# Designing a nanobody against a DUF2750 protein

The target is a DUF2750 domain-containing protein from Geodermatophilus sp. TF02-6.

Target sequence: MHQGPQRRSPVPQERLWRQVAAQRGLWGWGDADGVVPWSDDEGREAVPLWTSPEPAEAESRAGAEPGEAPVFLDLDTLLDAVGDWLAAGVTLATLRSEDGRRLPVPLGPS

Starting nanobody, numbered sequentially along the chain: QVQLVESGGGLVQAGGSLRLSCAASGSISKAVFMGWYRQAPGKQRELVAAIFLGILTMYADSVKGRFTLSRDNAKNTVYLQMNSLKPEDTAVYYCNVGDPEDYWGQGTQVTVSS

Predicted starting complex, target first:
Amino acid sequence: MHQGPQRRSPVPQERLWRQVAAQRGLWGWGDADGVVPWSDDEGREAVPLWTSPEPAEAESRAGAEPGEAPVFLDLDTLLDAVGDWLAAGVTLATLRSEDGRRLPVPLGPS
Amino acid sequence: QVQLVESGGGLVQAGGSLRLSCAASGSISKAVFMGWYRQAPGKQRELVAAIFLGILTMYADSVKGRFTLSRDNAKNTVYLQMNSLKPEDTAVYYCNVGDPEDYWGQGTQVTVSS
Repeated sequence: MHQGPQRRSPVPQERLWRQVAAQRGLWGWGDADGVVPWSDDEGREAVPLWTSPEPAEAESRAGAEPGEAPVFLDLDTLLDAVGDWLAAGVTLATLRSEDGRRLPVPLGPS
Repeated sequence: QVQLVESGGGLVQAGGSLRLSCAASGSISKAVFMGWYRQAPGKQRELVAAIFLGILTMYADSVKGRFTLSRDNAKNTVYLQMNSLKPEDTAVYYCNVGDPEDYWGQGTQVTVSS
């Protein structure tokens, strides 16, 4: 039995997918020139995409350049951006949630 | 209005394969969510696999490596290829398409015998 006010729980994977569908887009980190992939320590590139702007801010602000902020990519913008990323050889995104989960997801049509 | 018709369910031995199809009566090319849920008796419905935003394909951990989601926009059809089936995959499988409103099929039964 839970005691007291509602406790914070991890967001289930299904809830994450439904949130993405409901908002018709994803958040990235960038500026007027767009959102760019991040590289890991092994040089593998992935586009960080968040389900909400708060974790995008929390993960990105410390290393941010002036003018960078959370950027909402609606469905049409995201589809166009994926085309550009695939053309540049970037085939992976990392879907990120408020609870710190990071899910690698392939970009492109299945 | 979009109507969804599932097919391809049935009885199969453990380790076998089935391919589910979900035919939509209208265009699904800009649907924000297309996928499959399943529900076993006495359990909550769970998401199995989905394509969202037309570009992101995700799987439940329990089916990764065994199930493959695909679509054919020209035929307005979503597919779920299910390999290496296990008895715990036994459920009614429902197609779901989100385009501001959720549309659901009537479900197709998958039964995996040991």

Every structure and every change in binding described here is computed, not measured.

## CDR3 and CDR1

Q: Does the nanobody lose or gain affinity with p.Asp99Arg?

A: It is predicted to lose affinity. In the starting design, our parent for now, Asp99 of CDR3 forms a salt bridge with the target's Arg24. Arginine reverses the charge, plausibly turning attraction into repulsion, and the variant has no reliable pose. The parent stays.

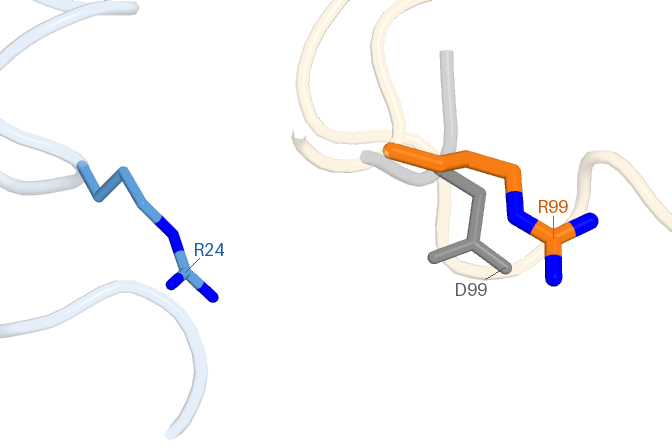
The p.Asp99Arg mutation beside the target's Arg24, with the old side chain in gray, the new one in orange and target residues in blue. In every panel, a dashed line is a polar contact in that particular model; the text follows the consensus of the predictions, so the two can differ.

Q: How would you characterise the impact of p.Val32Trp on the bound state?

A: The modelled bound state is destabilised. Val32 in CDR1 rests against the target's Ala21 and Arg24. With tryptophan, the nanobody cannot be placed with confidence, perhaps because a double ring is too large for the space valine fills. We keep the parent.

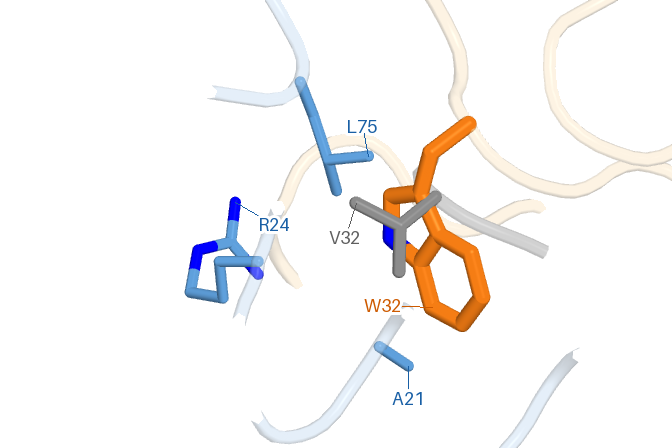
The p.Val32Trp mutation with the target's Ala21, Arg24 and Leu75.

Q: Would the p.Asp99Pro variant bind more weakly than the parent, or more strongly?

A: More weakly, the prediction says, and no convincing complex emerges. Proline cannot replace the nanobody's salt bridge to the target's Arg24, and it also restricts the loop's backbone. Either could contribute, and Asp99 stays.

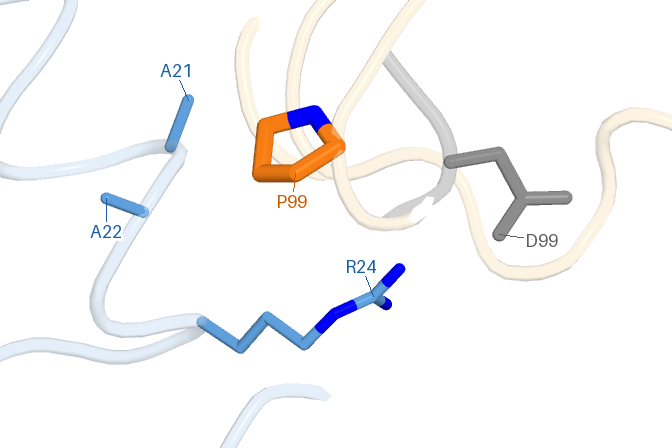
The p.Asp99Pro variant laid onto the parent's pose, near the target's Ala21, Ala22 and Arg24.

## CDR2 and the neighbouring loops

Q: Should p.Met58Phe with p.Gly98Met be considered a gain-of-binding variant?

A: No, predicted binding is about neutral. Met58 in CDR2 lies against the target's Trp17, Leu103 and Val105, whereas Phe58 meets Gln13 instead. In CDR3, Gly98 has no steady partner, but Met98 reaches the target's Arg18. The nanobody's Tyr94 also picks up the target's Pro5. Gains and losses may cancel, and neither mutation is kept.

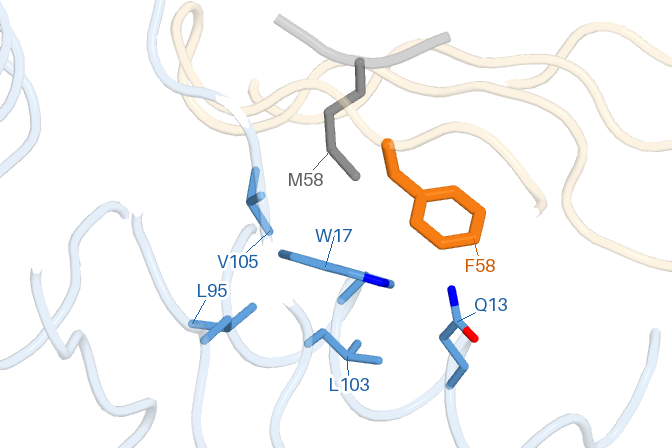
The p.Met58Phe mutation with the target's Gln13, Trp17, Leu103 and Val105.

Q: Is affinity lost or gained when p.Phe52Tyr is combined with p.Gly54Phe?

A: The model has it losing affinity. In the parent's CDR2, Phe52 presses on the target's Trp17 and Val20, while Gly54 only grazes Leu79. The variant adds a hydroxyl at one site and a whole ring at the other, and its placement becomes uncertain. Crowding is possible, but we cannot tell which mutation is responsible. Both are dropped.

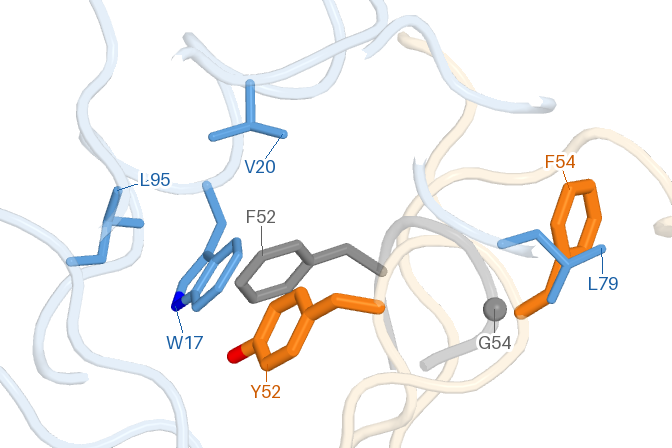
The p.Phe52Tyr and p.Gly54Phe mutations with the target's Trp17, Val20 and Leu79.

Q: What do p.Val32Thr and p.Thr57Ile together do to the bound state?

A: They greatly stabilise it in the prediction, and this variant becomes the parent. Thr32 keeps valine's contacts with the target's Ala21 and Arg24. In CDR2, Thr57 hardly reaches the target's Pro106, but Ile57 sits against Pro106 and Gly108 and makes a backbone-to-backbone hydrogen bond with Pro106.

The pose shifts too: the nanobody's Ile51 and Arg71 meet the target's Pro109, while its Asp102 loses a salt bridge to the target's Arg18. A closer fit along the target's C-terminal stretch may explain the gain, though neither mutation can be credited alone.

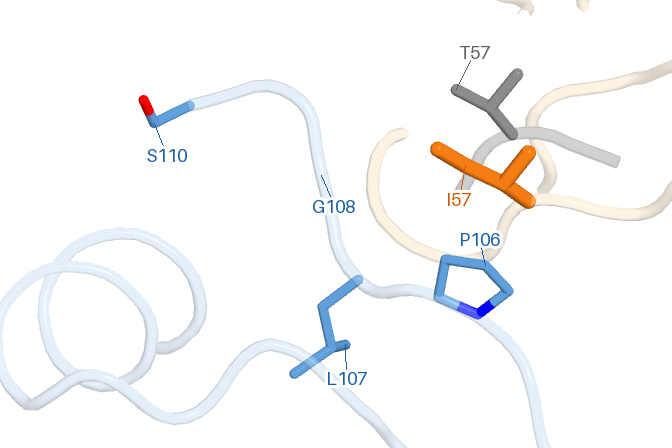
The p.Thr57Ile mutation with the target's Pro106, Leu107, Gly108 and Ser110.

Q: Would p.Thr32Tyr make binding weaker or stronger than in the parent?

A: Far weaker, by prediction. Thr32 fits against the target's Ala21 and Arg24, whereas the tyrosine variant finds no dependable pose. Together with the tryptophan result, this suggests that the site has little room for an aromatic ring. Thr32 stays.

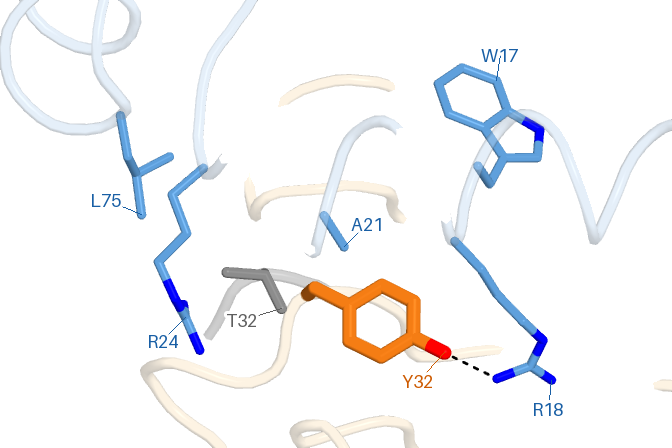
The p.Thr32Tyr mutation with the target's Trp17, Arg18, Ala21 and Arg24.

Q: Does p.Leu56Asp count as a gain-of-binding mutation?

A: No, it brings a large predicted loss. Leu56 in CDR2 lies against the target's Trp17 and Val105, both hydrophobic. Aspartate would give up that packing and put a charge where shedding water is costly, which may be why no credible complex forms. We keep leucine.

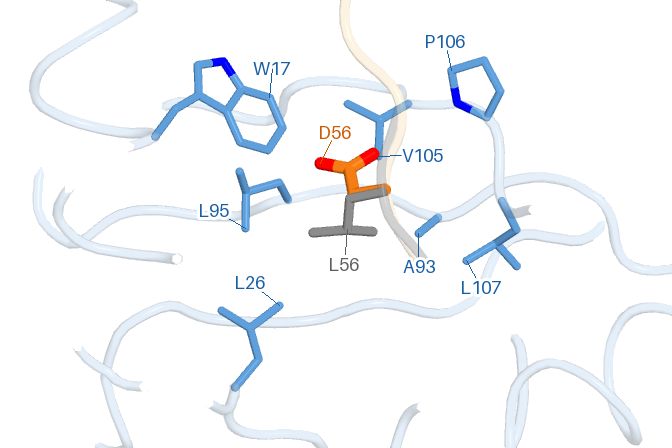
The p.Leu56Asp variant laid onto the parent's pose, near the target's Trp17, Leu26 and Val105.

## Facing the target's Trp17 helix

Q: Could you tell me whether p.Phe52Val loses or gains affinity relative to the parent?

A: It gains predicted affinity and is carried forward. In the parent, Phe52 touches only the target's Trp17, but the smaller Val52 reaches Trp17, Val20 and Ala21. The pose shifts, so that the nanobody's Thr32 hydrogen-bonds to the backbone of the target's Ala21, and its Phe33 settles onto the target's Trp17 and Arg18.

Some contacts go: the nanobody's Arg45, Ile51 and Ile57 stop packing against the target's Arg8, Pro109 and Pro106, respectively. Removing the ring seems to let both loops sit more snugly on the helix.

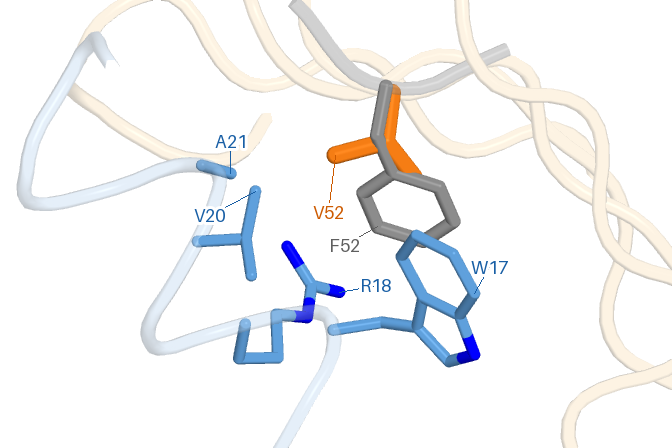
The p.Phe52Val mutation with the target's Trp17, Arg18, Val20 and Ala21.

Q: How does p.Met58Phe on its own affect the bound state?

A: The computed bound state is essentially unaltered. Met58 now touches the target's Gln13 and Trp17, and Phe58 touches the same residues. The ring appears to add nothing that methionine does not already supply, so the parent stands.

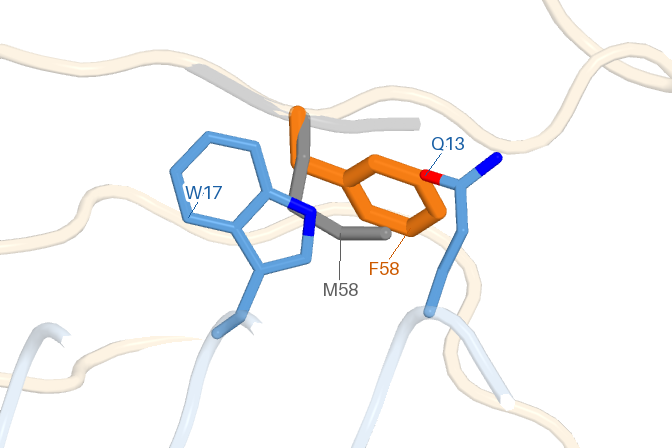
The p.Met58Phe mutation with the target's Gln13 and Trp17.

## The CDR2 tip and CDR1

Q: Would the p.Ile55Val variant bind more weakly or more strongly?

A: More strongly, according to the model, and it becomes the parent. Like isoleucine, Val55 nestles against the target's Leu78, Leu79 and Val82 and makes a backbone-to-backbone hydrogen bond with Gly108. Nearby, the nanobody's Leu53 gains the target's Leu78, while its Arg71 leaves the target's Ser110. Trimming a carbon may ease the fit, but the contacts do not clearly explain the gain.

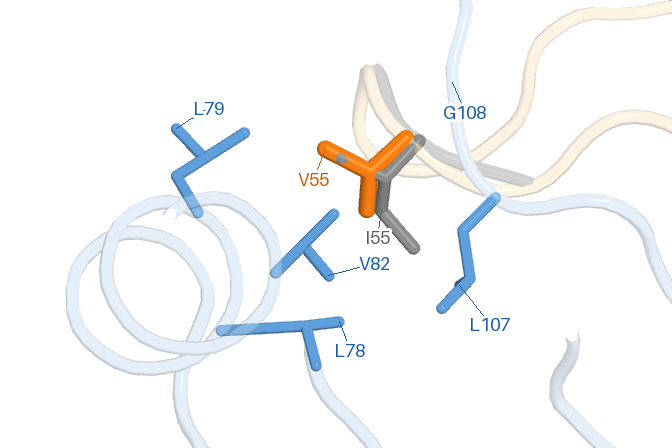
The p.Ile55Val mutation with the target's Leu78, Leu79, Val82 and Gly108.

Q: Should p.Gly54Lys be considered a gain-of-binding mutation?

A: Yes, it is expected to gain binding, and we keep it. Gly54 only brushes the target's Leu79 and Pro109, while Lys54 rests on Leu79. Lysine's hydrocarbon stem can cover a leucine while leaving its charge in water, which may be the benefit here.

Elsewhere, the backbone of the nanobody's Lys30 gains a hydrogen bond to the target's Arg24. Its Val55 and Ile57 also add packing against the target's Ser110 and Pro106, respectively.

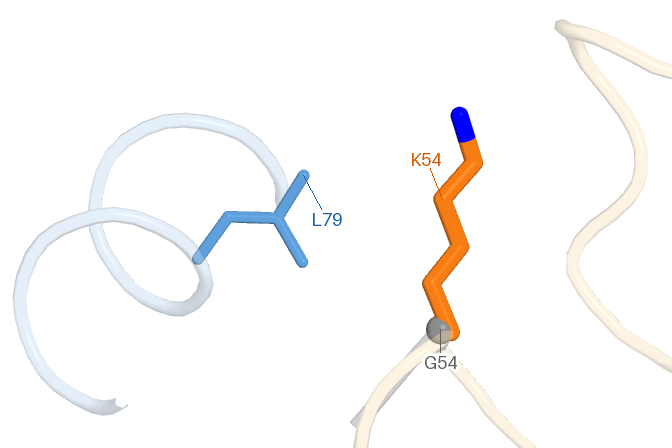
The p.Gly54Lys mutation beside the target's Leu79.

Q: Does pairing p.Thr32Pro with p.Ile57Thr lose or gain affinity?

A: It loses affinity in the prediction. Pro32 still touches the target's Ala21 and Arg24 but lacks threonine's hydrogen bond to the Ala21 backbone. Thr57 merely skims the target's Val105 and Pro106, without isoleucine's packing or backbone bond to Pro106.

The nanobody's Asp99 regains its salt bridge with the target's Arg24, but its Lys30, Leu53 and Val55 lose contacts with the target's Arg24, Ala21 and Ser110, respectively. Either mutation could be costly, and neither is kept.

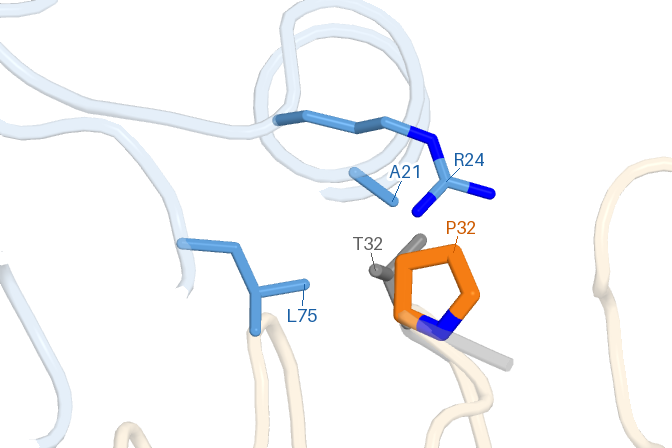
The p.Thr32Pro mutation with the target's Ala21, Arg24 and Leu75.

Q: How would you describe the effect of p.Leu53Arg on the bound state?

A: The modelled bound state is severely destabilised. The nanobody's Leu53 sits in a largely hydrophobic pocket formed by the target's Val20, Ala21, Arg24, Gly25, Leu26, Leu75 and Leu78. Arginine is longer and would bring a positive charge close to Arg24, a likely reason why the variant has no trustworthy pose. Leu53 stays.

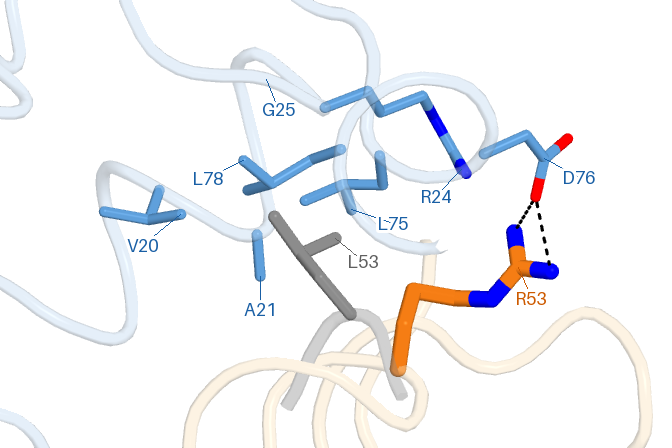
The p.Leu53Arg mutation with the target's Val20, Ala21, Arg24, Leu75 and Leu78.

Q: Would p.Lys30Phe with p.Phe33His bind more weakly or more strongly than the parent?

A: More weakly, the calculation suggests. In CDR1, the backbone hydrogen bond from Lys30 to the target's Arg24 gives way to a glancing contact from Phe30. Phe33 covers the target's Trp17, Arg18 and Ala21, whereas the smaller, more polar His33 only grazes Arg18 and Ala21.

The nanobody's Arg45 gains a salt bridge with the target's Glu14, and its Tyr94 and Trp104 reach the target's Pro5 and Gly4. These apparently do not make up for a looser CDR1. The blame cannot be divided between the mutations, and both are dropped.

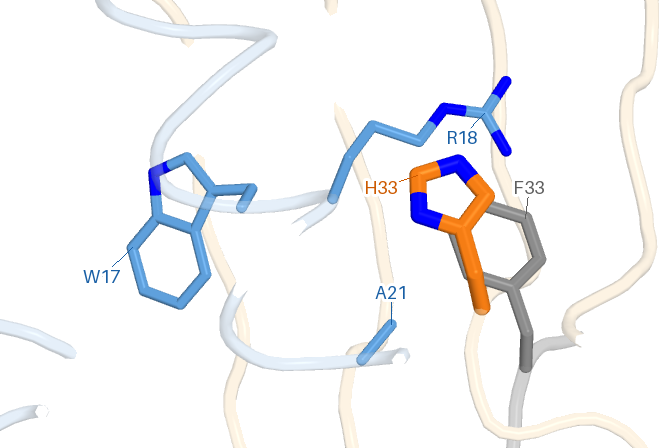
The p.Phe33His mutation with the target's Trp17, Arg18 and Ala21.

## Around the edges of the CDR loops

Q: Is p.Met58Tyr a gain-of-binding mutation?

A: No, computed binding is about neutral. The nanobody's Met58 touches only the target's Trp17 in this parent, and Tyr58 adds Gln13. The extra contact seems to be worth little, so methionine stays.

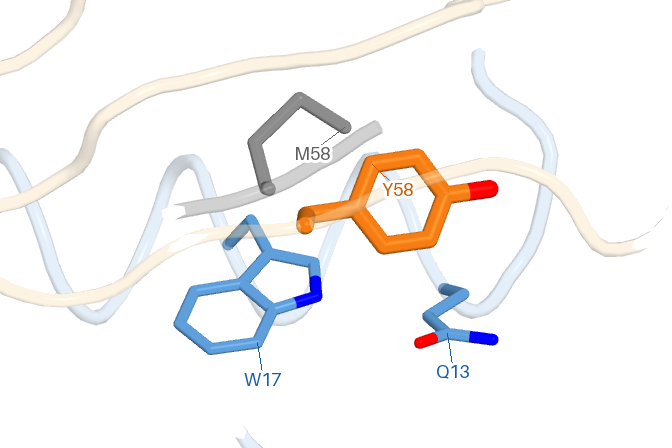
The p.Met58Tyr mutation with the target's Gln13 and Trp17.

Q: In the current parent, does p.Met58Phe lose or gain affinity?

A: Neither gain nor loss is predicted. Like tyrosine, Phe58 keeps the target's Trp17 and adds Gln13, while the nanobody's Lys30 loses its backbone bond to the target's Arg24. Position 58 looks indifferent among these large side chains, and the parent is unchanged.

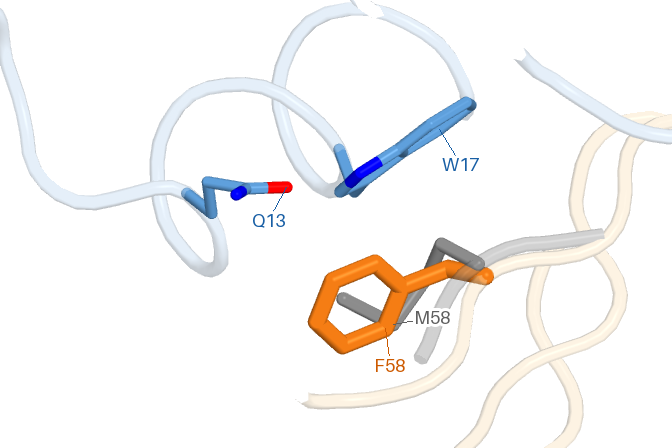
The p.Met58Phe mutation beside the target's Gln13 and Trp17.

Q: What is the impact of p.Thr32Pro with p.Lys54Leu on the bound state?

A: It is destabilised in the model. Pro32 again keeps its packing but loses the hydrogen bond to the target's Ala21. Leu54 touches the target's Leu75 as well as Leu79, yet the nanobody's Leu53 loses the target's Ala21 and Leu75, and its Lys30 loses the bond to the target's Arg24.

Proline now appears in two pairs with weaker predicted binding, which makes it a suspect, but it is not tested alone. The parent stays.

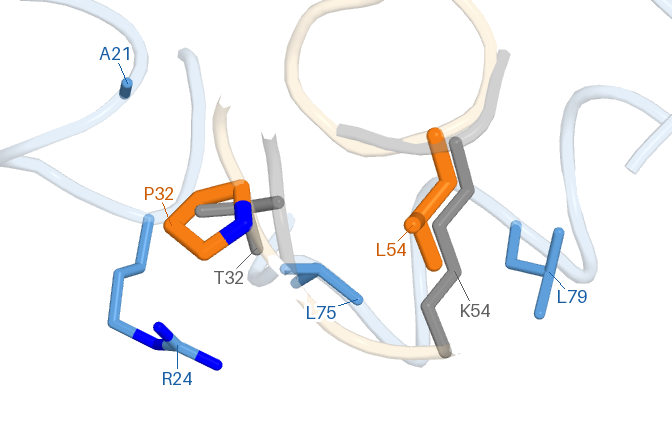
The p.Thr32Pro and p.Lys54Leu mutations with the target's Ala21, Arg24, Leu75 and Leu79.

Q: Would p.Asp99Ser bind more weakly than the parent, or more strongly?

A: Probably neither, as the predictions are roughly equal. In this parent, Asp99 lies against the target's Ala21 and Ala22 with no salt bridge to Arg24, and Ser99 retains the Ala21 contact. The charge seems dispensable in this pose, unlike what the starting pose suggested. The mutation is not carried forward.

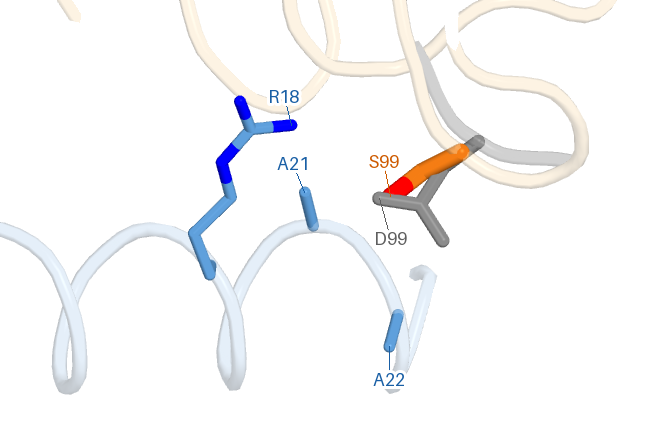
The p.Asp99Ser mutation with the target's Arg18, Ala21 and Ala22.

## What this target wants from a binder

The best design carries p.Val32Thr, p.Phe52Val, p.Gly54Lys, p.Ile55Val and p.Thr57Ile. Its predicted binding is far better than the starting nanobody's, and its interface is modelled with confidence.

Final sequence: QVQLVESGGGLVQAGGSLRLSCAASGSISKATFMGWYRQAPGKQRELVAAIVLKVLIMYADSVKGRFTLSRDNAKNTVYLQMNSLKPEDTAVYYCNVGDPEDYWGQGTQVTVSS

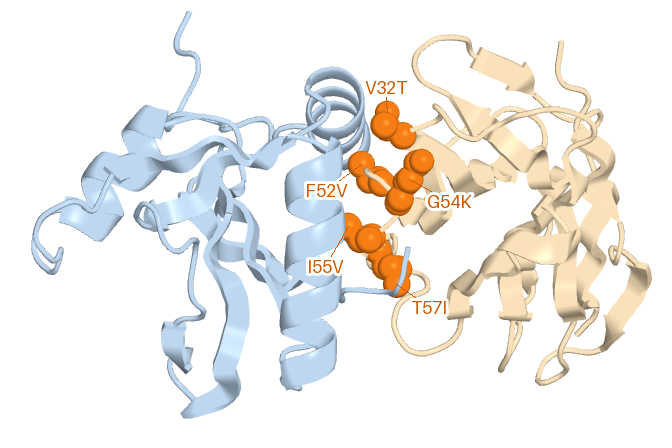
The final complex, with the target in pale blue, the nanobody in pale orange and the side chains that differ from the start as orange spheres.

The predictions favor a compact, mostly hydrophobic CDR2. Val52 fits the target's Trp17 helix, Leu53 fills the pocket between the target's Val20 and Leu78, and Leu56 covers the target's Trp17 and Val105. Lys54 and Val55 meet the helix bearing the target's Leu79, while the backbones of Val55 and Ile57 bond to the target's Gly108 and Pro106.

In CDR1, the favored arrangement has a small, hydrogen-bonding Thr32 at the target's Ala21, with Phe33 covering the helix beside it. The nanobody's Tyr37, Asn96 and Asp102 supply polar partners for the target's Arg18, though no step tests them. Position 58 accepts methionine, phenylalanine or tyrosine, and position 99 accepts serine in the final pose.

The predictions argue most strongly against arginine at the nanobody's position 53, aspartate at 56 and aromatic rings at 32. Arginine and proline at 99 fare poorly in the starting design, and proline at 32 remains suspect. Overall, they favor side chains just large enough to fit, with charges kept out of the hydrophobic patches.